Client: My target is a Streptomyces alpha/beta fold hydrolase, possibly just one domain: MSTSDWVPEIFEIRRISTNKTNLSVAVGGSGPVLVLLHGWPQTSRAWARVMPDLAERHTVVVPDLRGTGASDRPEAGYTKTNQARDMQGILKELDLPGPVAVAGHDIGAMVALAWAAAYPDDIARLILVDALCQGWVWRRR

My starting minibinder is: NDYEKVKKKAEKAAKKIVEVKKNFDEEDADEKIQKALNEFVASVSGAKLSPGQEMDIINLLLIALFN

Predicted structure:
């Protein structure tokens, strides 16, 4: 394994061309789809330790958001709604129809919220964990 | 240290979430789960964690939520 050595054994890294960019996505497990969206300045690796447990009962999809990790860094397209369209494209290319559960942290929570707001039929369950989710992030950064 | 205190409270919340999922219908469980998460957040207000410690707590609660 080259640049994907960090992923748990049952996951594979896919490179998905969609929404005018190329996104690196870890995918593993089986069952209802669960999407995990990292925050800044993290990448999909932030989820590495929980991914095996979640994959026991879910098809877990863990992208690097545009501009992060192994995904492309286009000069534009960083609105939260456009990043939600990235997620739609990923699911389409993986042939994973919705509705899905999505858990987002920090910036990923903003993307998840925009996704649920713009495309509510895509989302079965929404988990938002912002920088304040544990009370100590009540203070910015 | 703040991390050990937060971790203990997160473990308590996780156990409550698992218990609620076993004992209540889906709609009632969601309300009780949200309450447990709100109480956890309130109980750890002001704690300071590293980014890695924060992720450990988030991951612990996600396991309970998606059990």
């Amino acid at each position: 394994m080259s640049t994907s050595d960090w992923v748990p054994e049952i996951f594979e890294i896919r490179r998905i061309s969609t929404n005018k960019t190329n996104l690196s996505v870890a995918v593993g497990g089986s069952g209802p789809v669960l999407v995990l969206l990292h925050g800044w300045p993290q990448t999909s690796r932030a989820w590495a330790r929980v991914m095996p447990d979640l994959a026991e009962r879910h098809t877990v999809v863990v992208p690097d958001l545009r501009g992060t990790g192994a995904s492309d860094r286009p000069e534009a397209g960083y609105t939260k709604t456009n990043q939600a369209r990235d997620m739609q494209g990923i699911l389409k290319e993986l042939d994973l129809p919705g509705p899905v559960a999505v858990a987002g942290h920090d910036i990923g929570a903003m993307v998840a919220l925009a996704w649920a707001a713009a495309y509510p039929d895509d989302i079965a369950r929404l988990i938002l964990v912002d920088a304040l989710c544990q009370g100590w992030v009540w203070r910015r950064r | 240290n703040d991390y050990e205190k937060v971790k203990k409270k997160a473990e308590k919340a996780a156990k409550k979430i698992v218990e609620v999922k076993k004992n209540f219908d889906e709609e009632d469980a969601d309300e009780k789960i949200q309450k447990a998460l709100n109480e956890f957040v309130a109980s750890v207000s002001g704690a300071k964690l590293s980014p890695g410690q924060e992720m450990d707590i988030i991951n612990l609660l996600l396991i309970a939520l998606f059990n």

Where do they meet?

Consultant: Binder helix 3 lays M55, I58, L62, I63 and F66 on a largely nonpolar target surface that includes W47, V50, I127 and V129. Binder D56 forms a salt bridge with target R49, while E26 and D30 in binder helix 2 pair with target R125. All structures and binding outcomes here are predicted, not measured.

Client: Binder I63 rests against target V50 and D53. Would you expect I63->L to help engagement?

Consultant: No, predicted engagement is about the same. Leucine keeps both neighbors, and binder E26 gains a salt bridge to target R140. Either nonpolar shape seems to fit. The start remains our baseline, the design to beat.

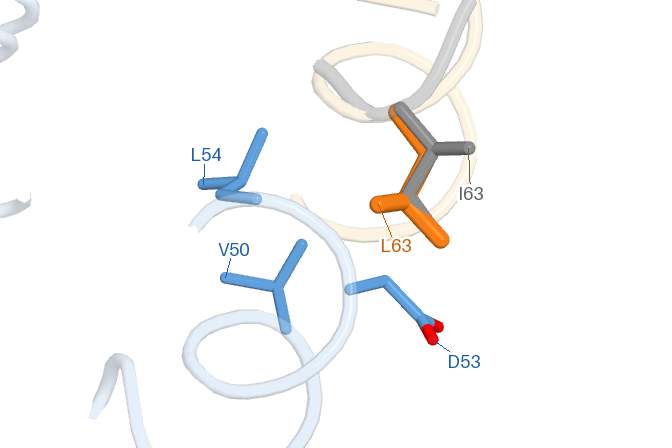
I63->L beside target V50 and D53, with the old side chain gray, the new one orange and target residues blue. In every panel, a dashed line is a polar contact in that particular model; the discussion ignores those that don't recur across predictions.

Client: I'm thinking about E54->H in helix 3, where the glutamate grazes target H105, A131 and C133. Worth it?

Consultant: Not for binding; no change is expected. Histidine settles against target L132 and C133, while binder E26 pairs with target R140 and binder N67 hydrogen-bonds to target R57. These contacts apparently add little, so E54 stays.

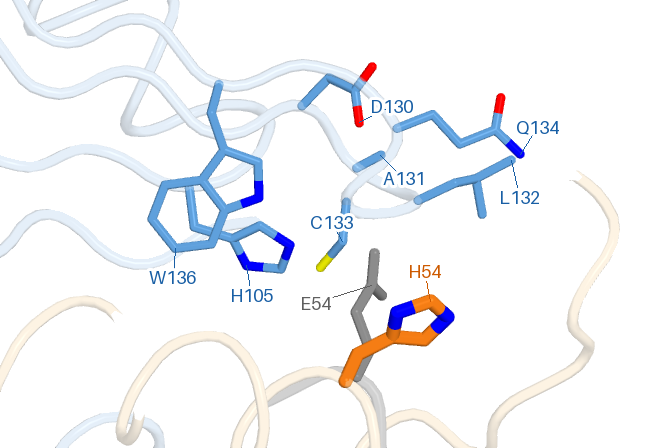
E54->H with target H105, A131, L132 and C133.

Client: With that same lightly touching glutamate replaced, does the E54->R variant hold on as well?

Consultant: No, it is predicted to hold less well. Arginine meets target L132 and C133 and hydrogen-bonds to the A131 backbone. Since histidine is tolerated, the cost may lie in confining a long, positively charged side chain.

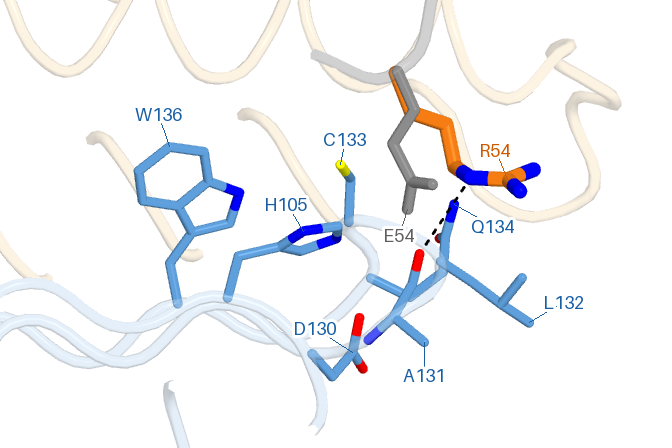
E54->R with target A131, L132 and C133.

Client: Binder V41 in helix 2 touches target C133 and Q134, and binder L62 touches target W47. Should V41->A with L62->V help?

Consultant: No, modelled engagement seems unaffected, so neither is kept. Alanine retains target Q134, and valine only brushes target W47 and L54. Binder M55 loses target Q42 and binder I63 loses target D53, but binder N59 gains a hydrogen bond to the target's A46 backbone, which may compensate.

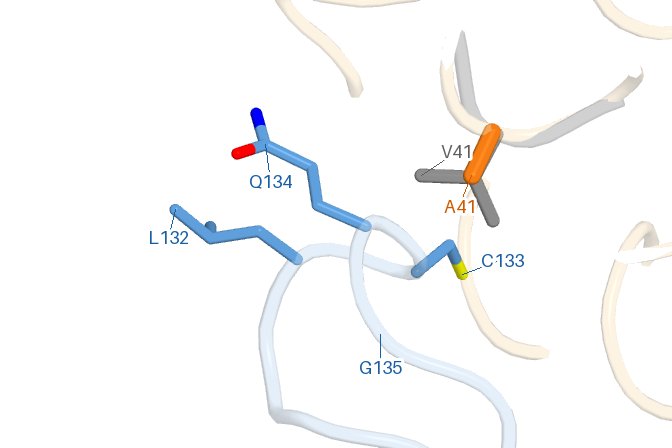
V41->A near target C133 and Q134.

Client: Binder I58 nestles among target W47, H105, V129 and C133. Is I58->L worth making?

Consultant: Probably not; binding is predicted to fall. Leucine trades target C133 for W136, and binder M55 loses target Q42. The two side chains are the same size but branch differently, which suggests this pocket is sensitive to shape.

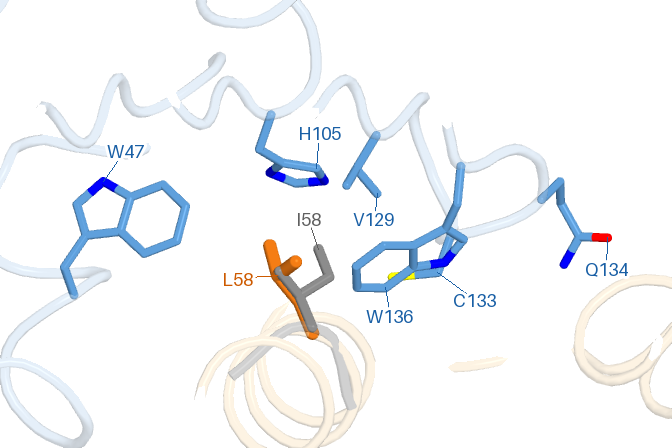
I58->L among target W47, H105, V129, C133 and W136.

Client: Does a variant with I58->M in that pocket, plus S45->P at a binder loop position with no steady target contact, hold on as well?

Consultant: No, its computed hold is weaker. Methionine keeps isoleucine's partners and adds target W136, while proline stays clear of the target. Methionine's flexibility or proline's backbone constraint could be responsible; this pair cannot separate them.

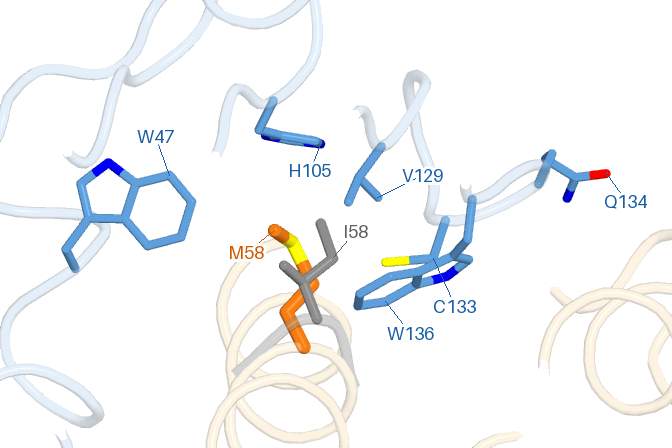
I58->M among target W47, H105, V129, C133 and W136.

Client: Would you expect help from I58->W in the same pocket, together with L49->F? Binder L49 is a loop residue without a steady target partner.

Consultant: No, that should hinder engagement severely. No reliable bound arrangement emerges, so I can't describe new contacts. Tryptophan may overfill the pocket, though the loop swap could contribute.

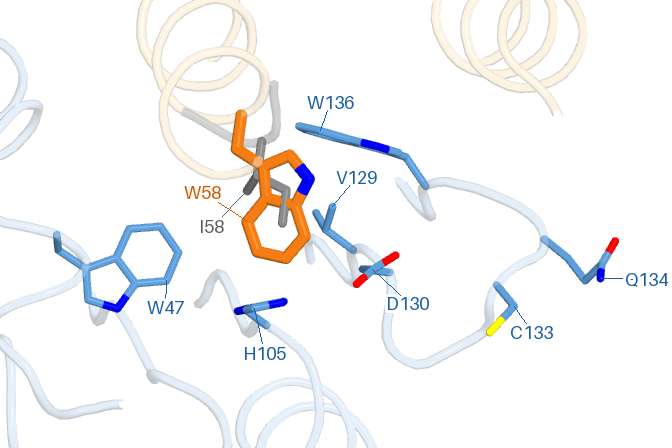
I58->W with target W47, H105, V129 and C133.

Client: I'm considering M55->E. The methionine lies against target Q42, A46 and W47. Worth it?

Consultant: Probably not; predicted binding drops. Glutamate keeps target A46 and forms a salt bridge with R49, but gives up Q42 and W47. A charge pair apparently cannot replace methionine's packing against the aromatic ring.

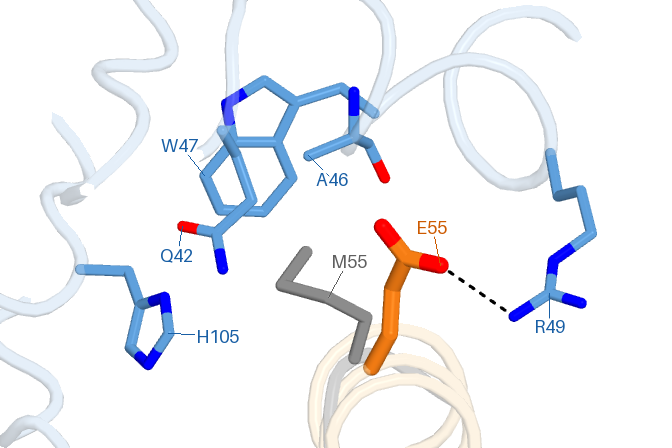
M55->E with target Q42, A46, W47 and R49.

Client: Binder A47 sits in the loop, making no consistent target contact. Does the A47->S variant hold on as well?

Consultant: Yes, just as well in the prediction. Serine finds no steady partner either, which probably explains the tie. The baseline is still the starting design.

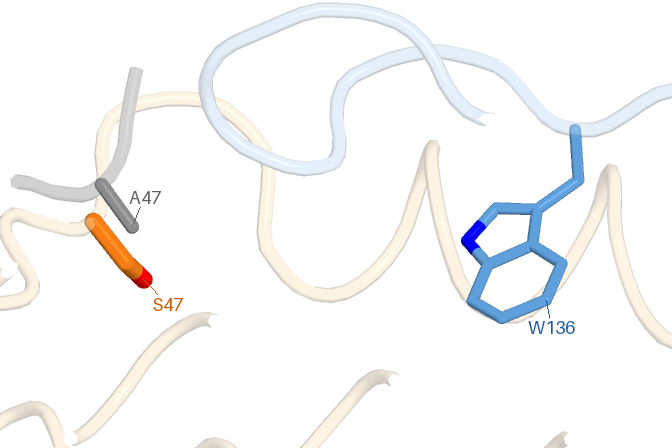
A47->S with target W136.

Client: Binder F40 in helix 2 skims target W136, and binder N59 in helix 3 touches target V50. Would F40->Q with N59->V help?

Consultant: No, predicted engagement is far worse, with no dependable placement on the target. Losing phenylalanine might destabilize the binder's fold, and valine is a poor helix former, but I can't assign blame to either.

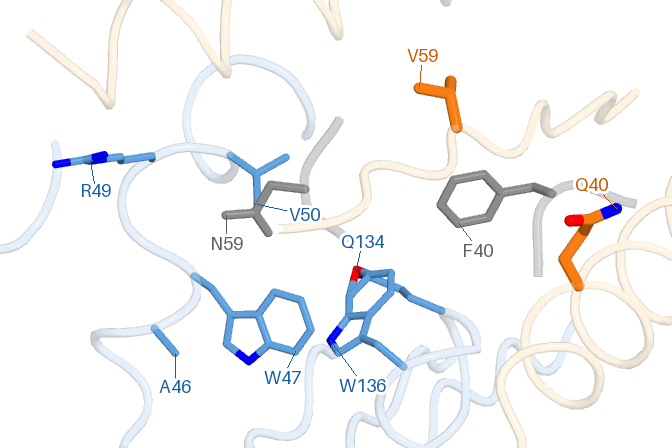
N59->V and F40->Q, overlaid on the earlier design's pose, with target A46, W47, V50 and W136.

Client: What about N59->H alone, replacing that asparagine beside target V50? Worth it?

Consultant: Probably, yes. A gain in binding is predicted. Histidine keeps target V50, adds W47 and hydrogen-bonds to the A46 backbone. Its ring seems to suit a spot offering both nonpolar surface and a polar backbone partner. This variant becomes the baseline.

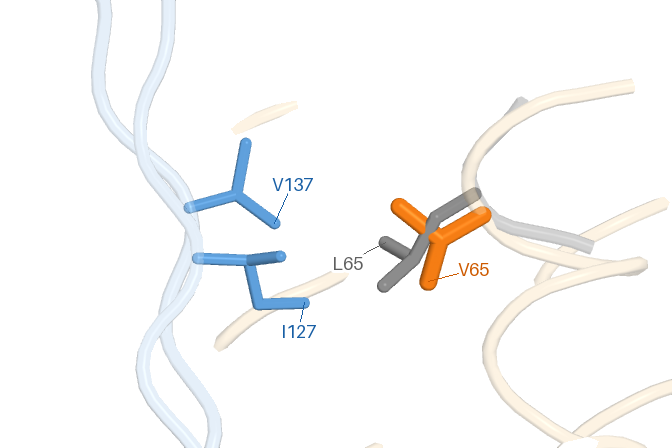
L65->V, from the variant discussed next, with target I127 and V137.

Client: Before adopting that swap, does the starting design hold on as well with L49->I and L65->V? Binder L49 has no steady target contact, and binder L65 in helix 3 just reaches target I127.

Consultant: No, it is expected to hold less well. Isoleucine reaches target L132, valine still grazes target I127, and binder L62 gains I127 too, but binder V41 loses target Q134. The contacts don't single out a cause. Neither swap is kept, so only N59->H goes forward.

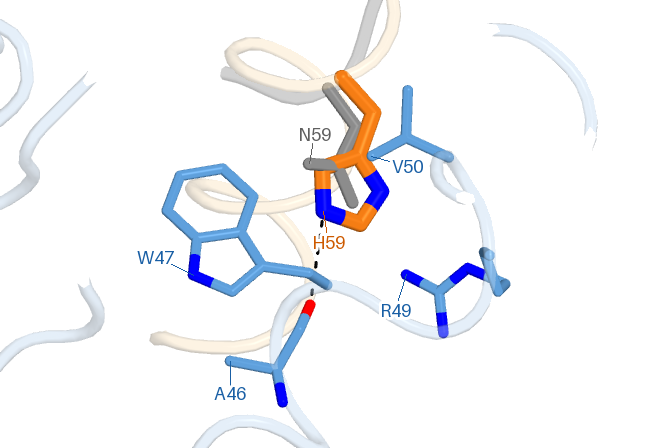
N59->H with target A46, W47 and V50.

Client: On the H59 baseline, binder I63 still touches target V50 and D53. Would you expect I63->Q to help?

Consultant: No, it is predicted to hinder engagement. Glutamine keeps both neighbors and hydrogen-bonds to target D53, while binder H59 gains target R49. The new bond may not repay stripping water from a polar group beside target V50.

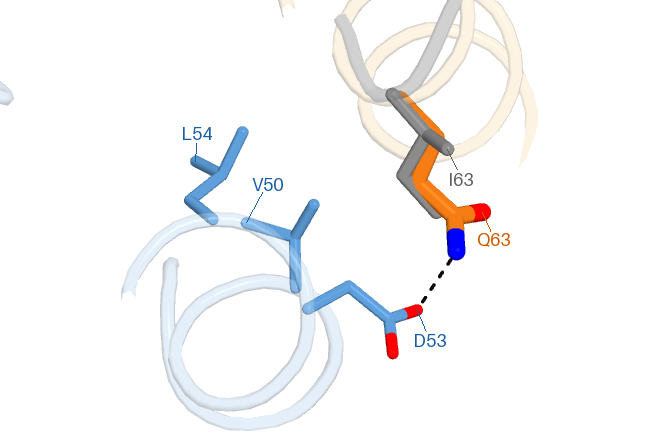
I63->Q with target V50, D53 and L54.

Client: I'm thinking about V41->A with I63->L. Binder V41 now touches target Q134, and binder I63 has target V50 and D53. Worth it?

Consultant: Probably, yes; computed binding improves, and both swaps join the baseline. Leucine extends to target L54. Alanine only brushes target Q134, which now hydrogen-bonds to the backbone of binder A47. The smaller residue may let the loop approach while leucine improves packing. Both swaps appear in earlier ties without H59, so context seems to matter, and neither earns sole credit.

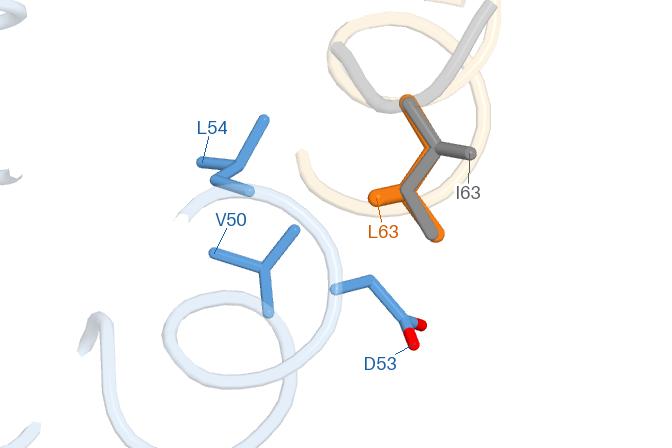
I63->L with target V50, D53 and L54.

Client: Binder K12 in helix 1 has no steady target partner, and binder E54 now rests on target C133. Does a variant with K12->E and E54->H hold on as well?

Consultant: Yes, its predicted hold is about equal. Glutamate at position 12 finds no partner, and histidine again meets target L132 and C133 without evident benefit. The baseline stands.

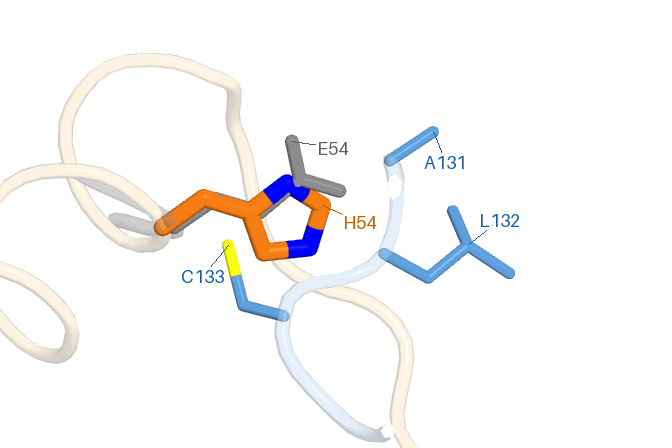
E54->H with target A131, L132 and C133.

Client: Binder F40 lightly touches target C133, Q134 and W136. Would you expect F40->K to help?

Consultant: No, a large loss is predicted. Lysine lies against target C133 and hydrogen-bonds to the L132 backbone, but binder D30 and Q34 lose their hydrogen bonds to target W138, as does binder A47 to target Q134. Phenylalanine may brace helix 2 and the loop, which would also fit the poor variant containing F40->Q.

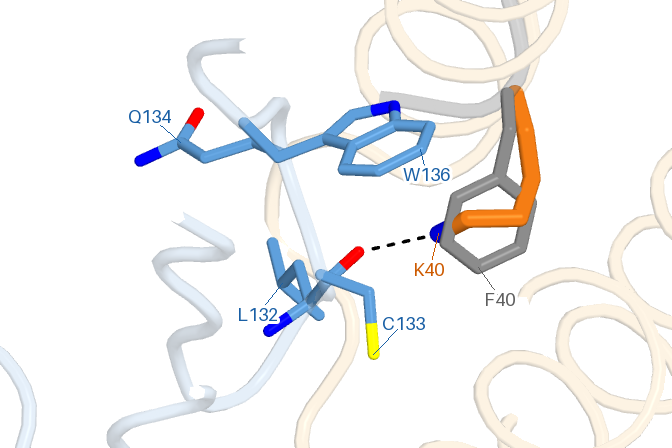
F40->K with target L132, C133, Q134 and W136.

Client: Which design comes out best?

Consultant: The one carrying V41->A, N59->H and I63->L, which has a confidently modelled interface and is predicted to bind better than the start: NDYEKVKKKAEKAAKKIVEVKKNFDEEDADEKIQKALNEFAASVSGAKLSPGQEMDIIHLLLLALFN

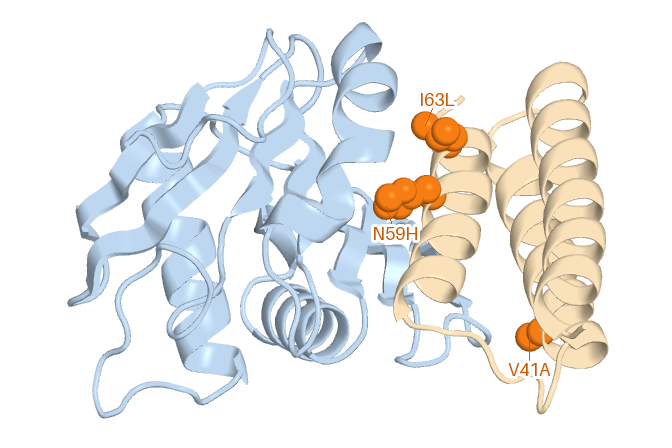
The final complex, with the target pale blue, the binder pale orange and the side chains from V41->A, N59->H and I63->L as orange spheres.

Client: So what does this target want from a binder?

Consultant: The predictions favor a well-fitted nonpolar face on binder helix 3: M55, I58 and L62 around target W47, L63 over target V50 and L54, and F66 against target L34 and I127. Histidine suits binder position 59, combining packing with a backbone hydrogen bond. Acidic binder residues E26, D30 and D56 pair with target arginines, although no variant tests them or F66. In binder helix 2, the predictions favor aromatic F40, and small A41 in company with H59 and L63.

They argue against reshaping binder I58, putting charge at 40 or 55, arginine at 54, or glutamine at 63. An added hydrogen bond or salt bridge does not appear to rescue a swap that sacrifices a well-placed nonpolar side chain.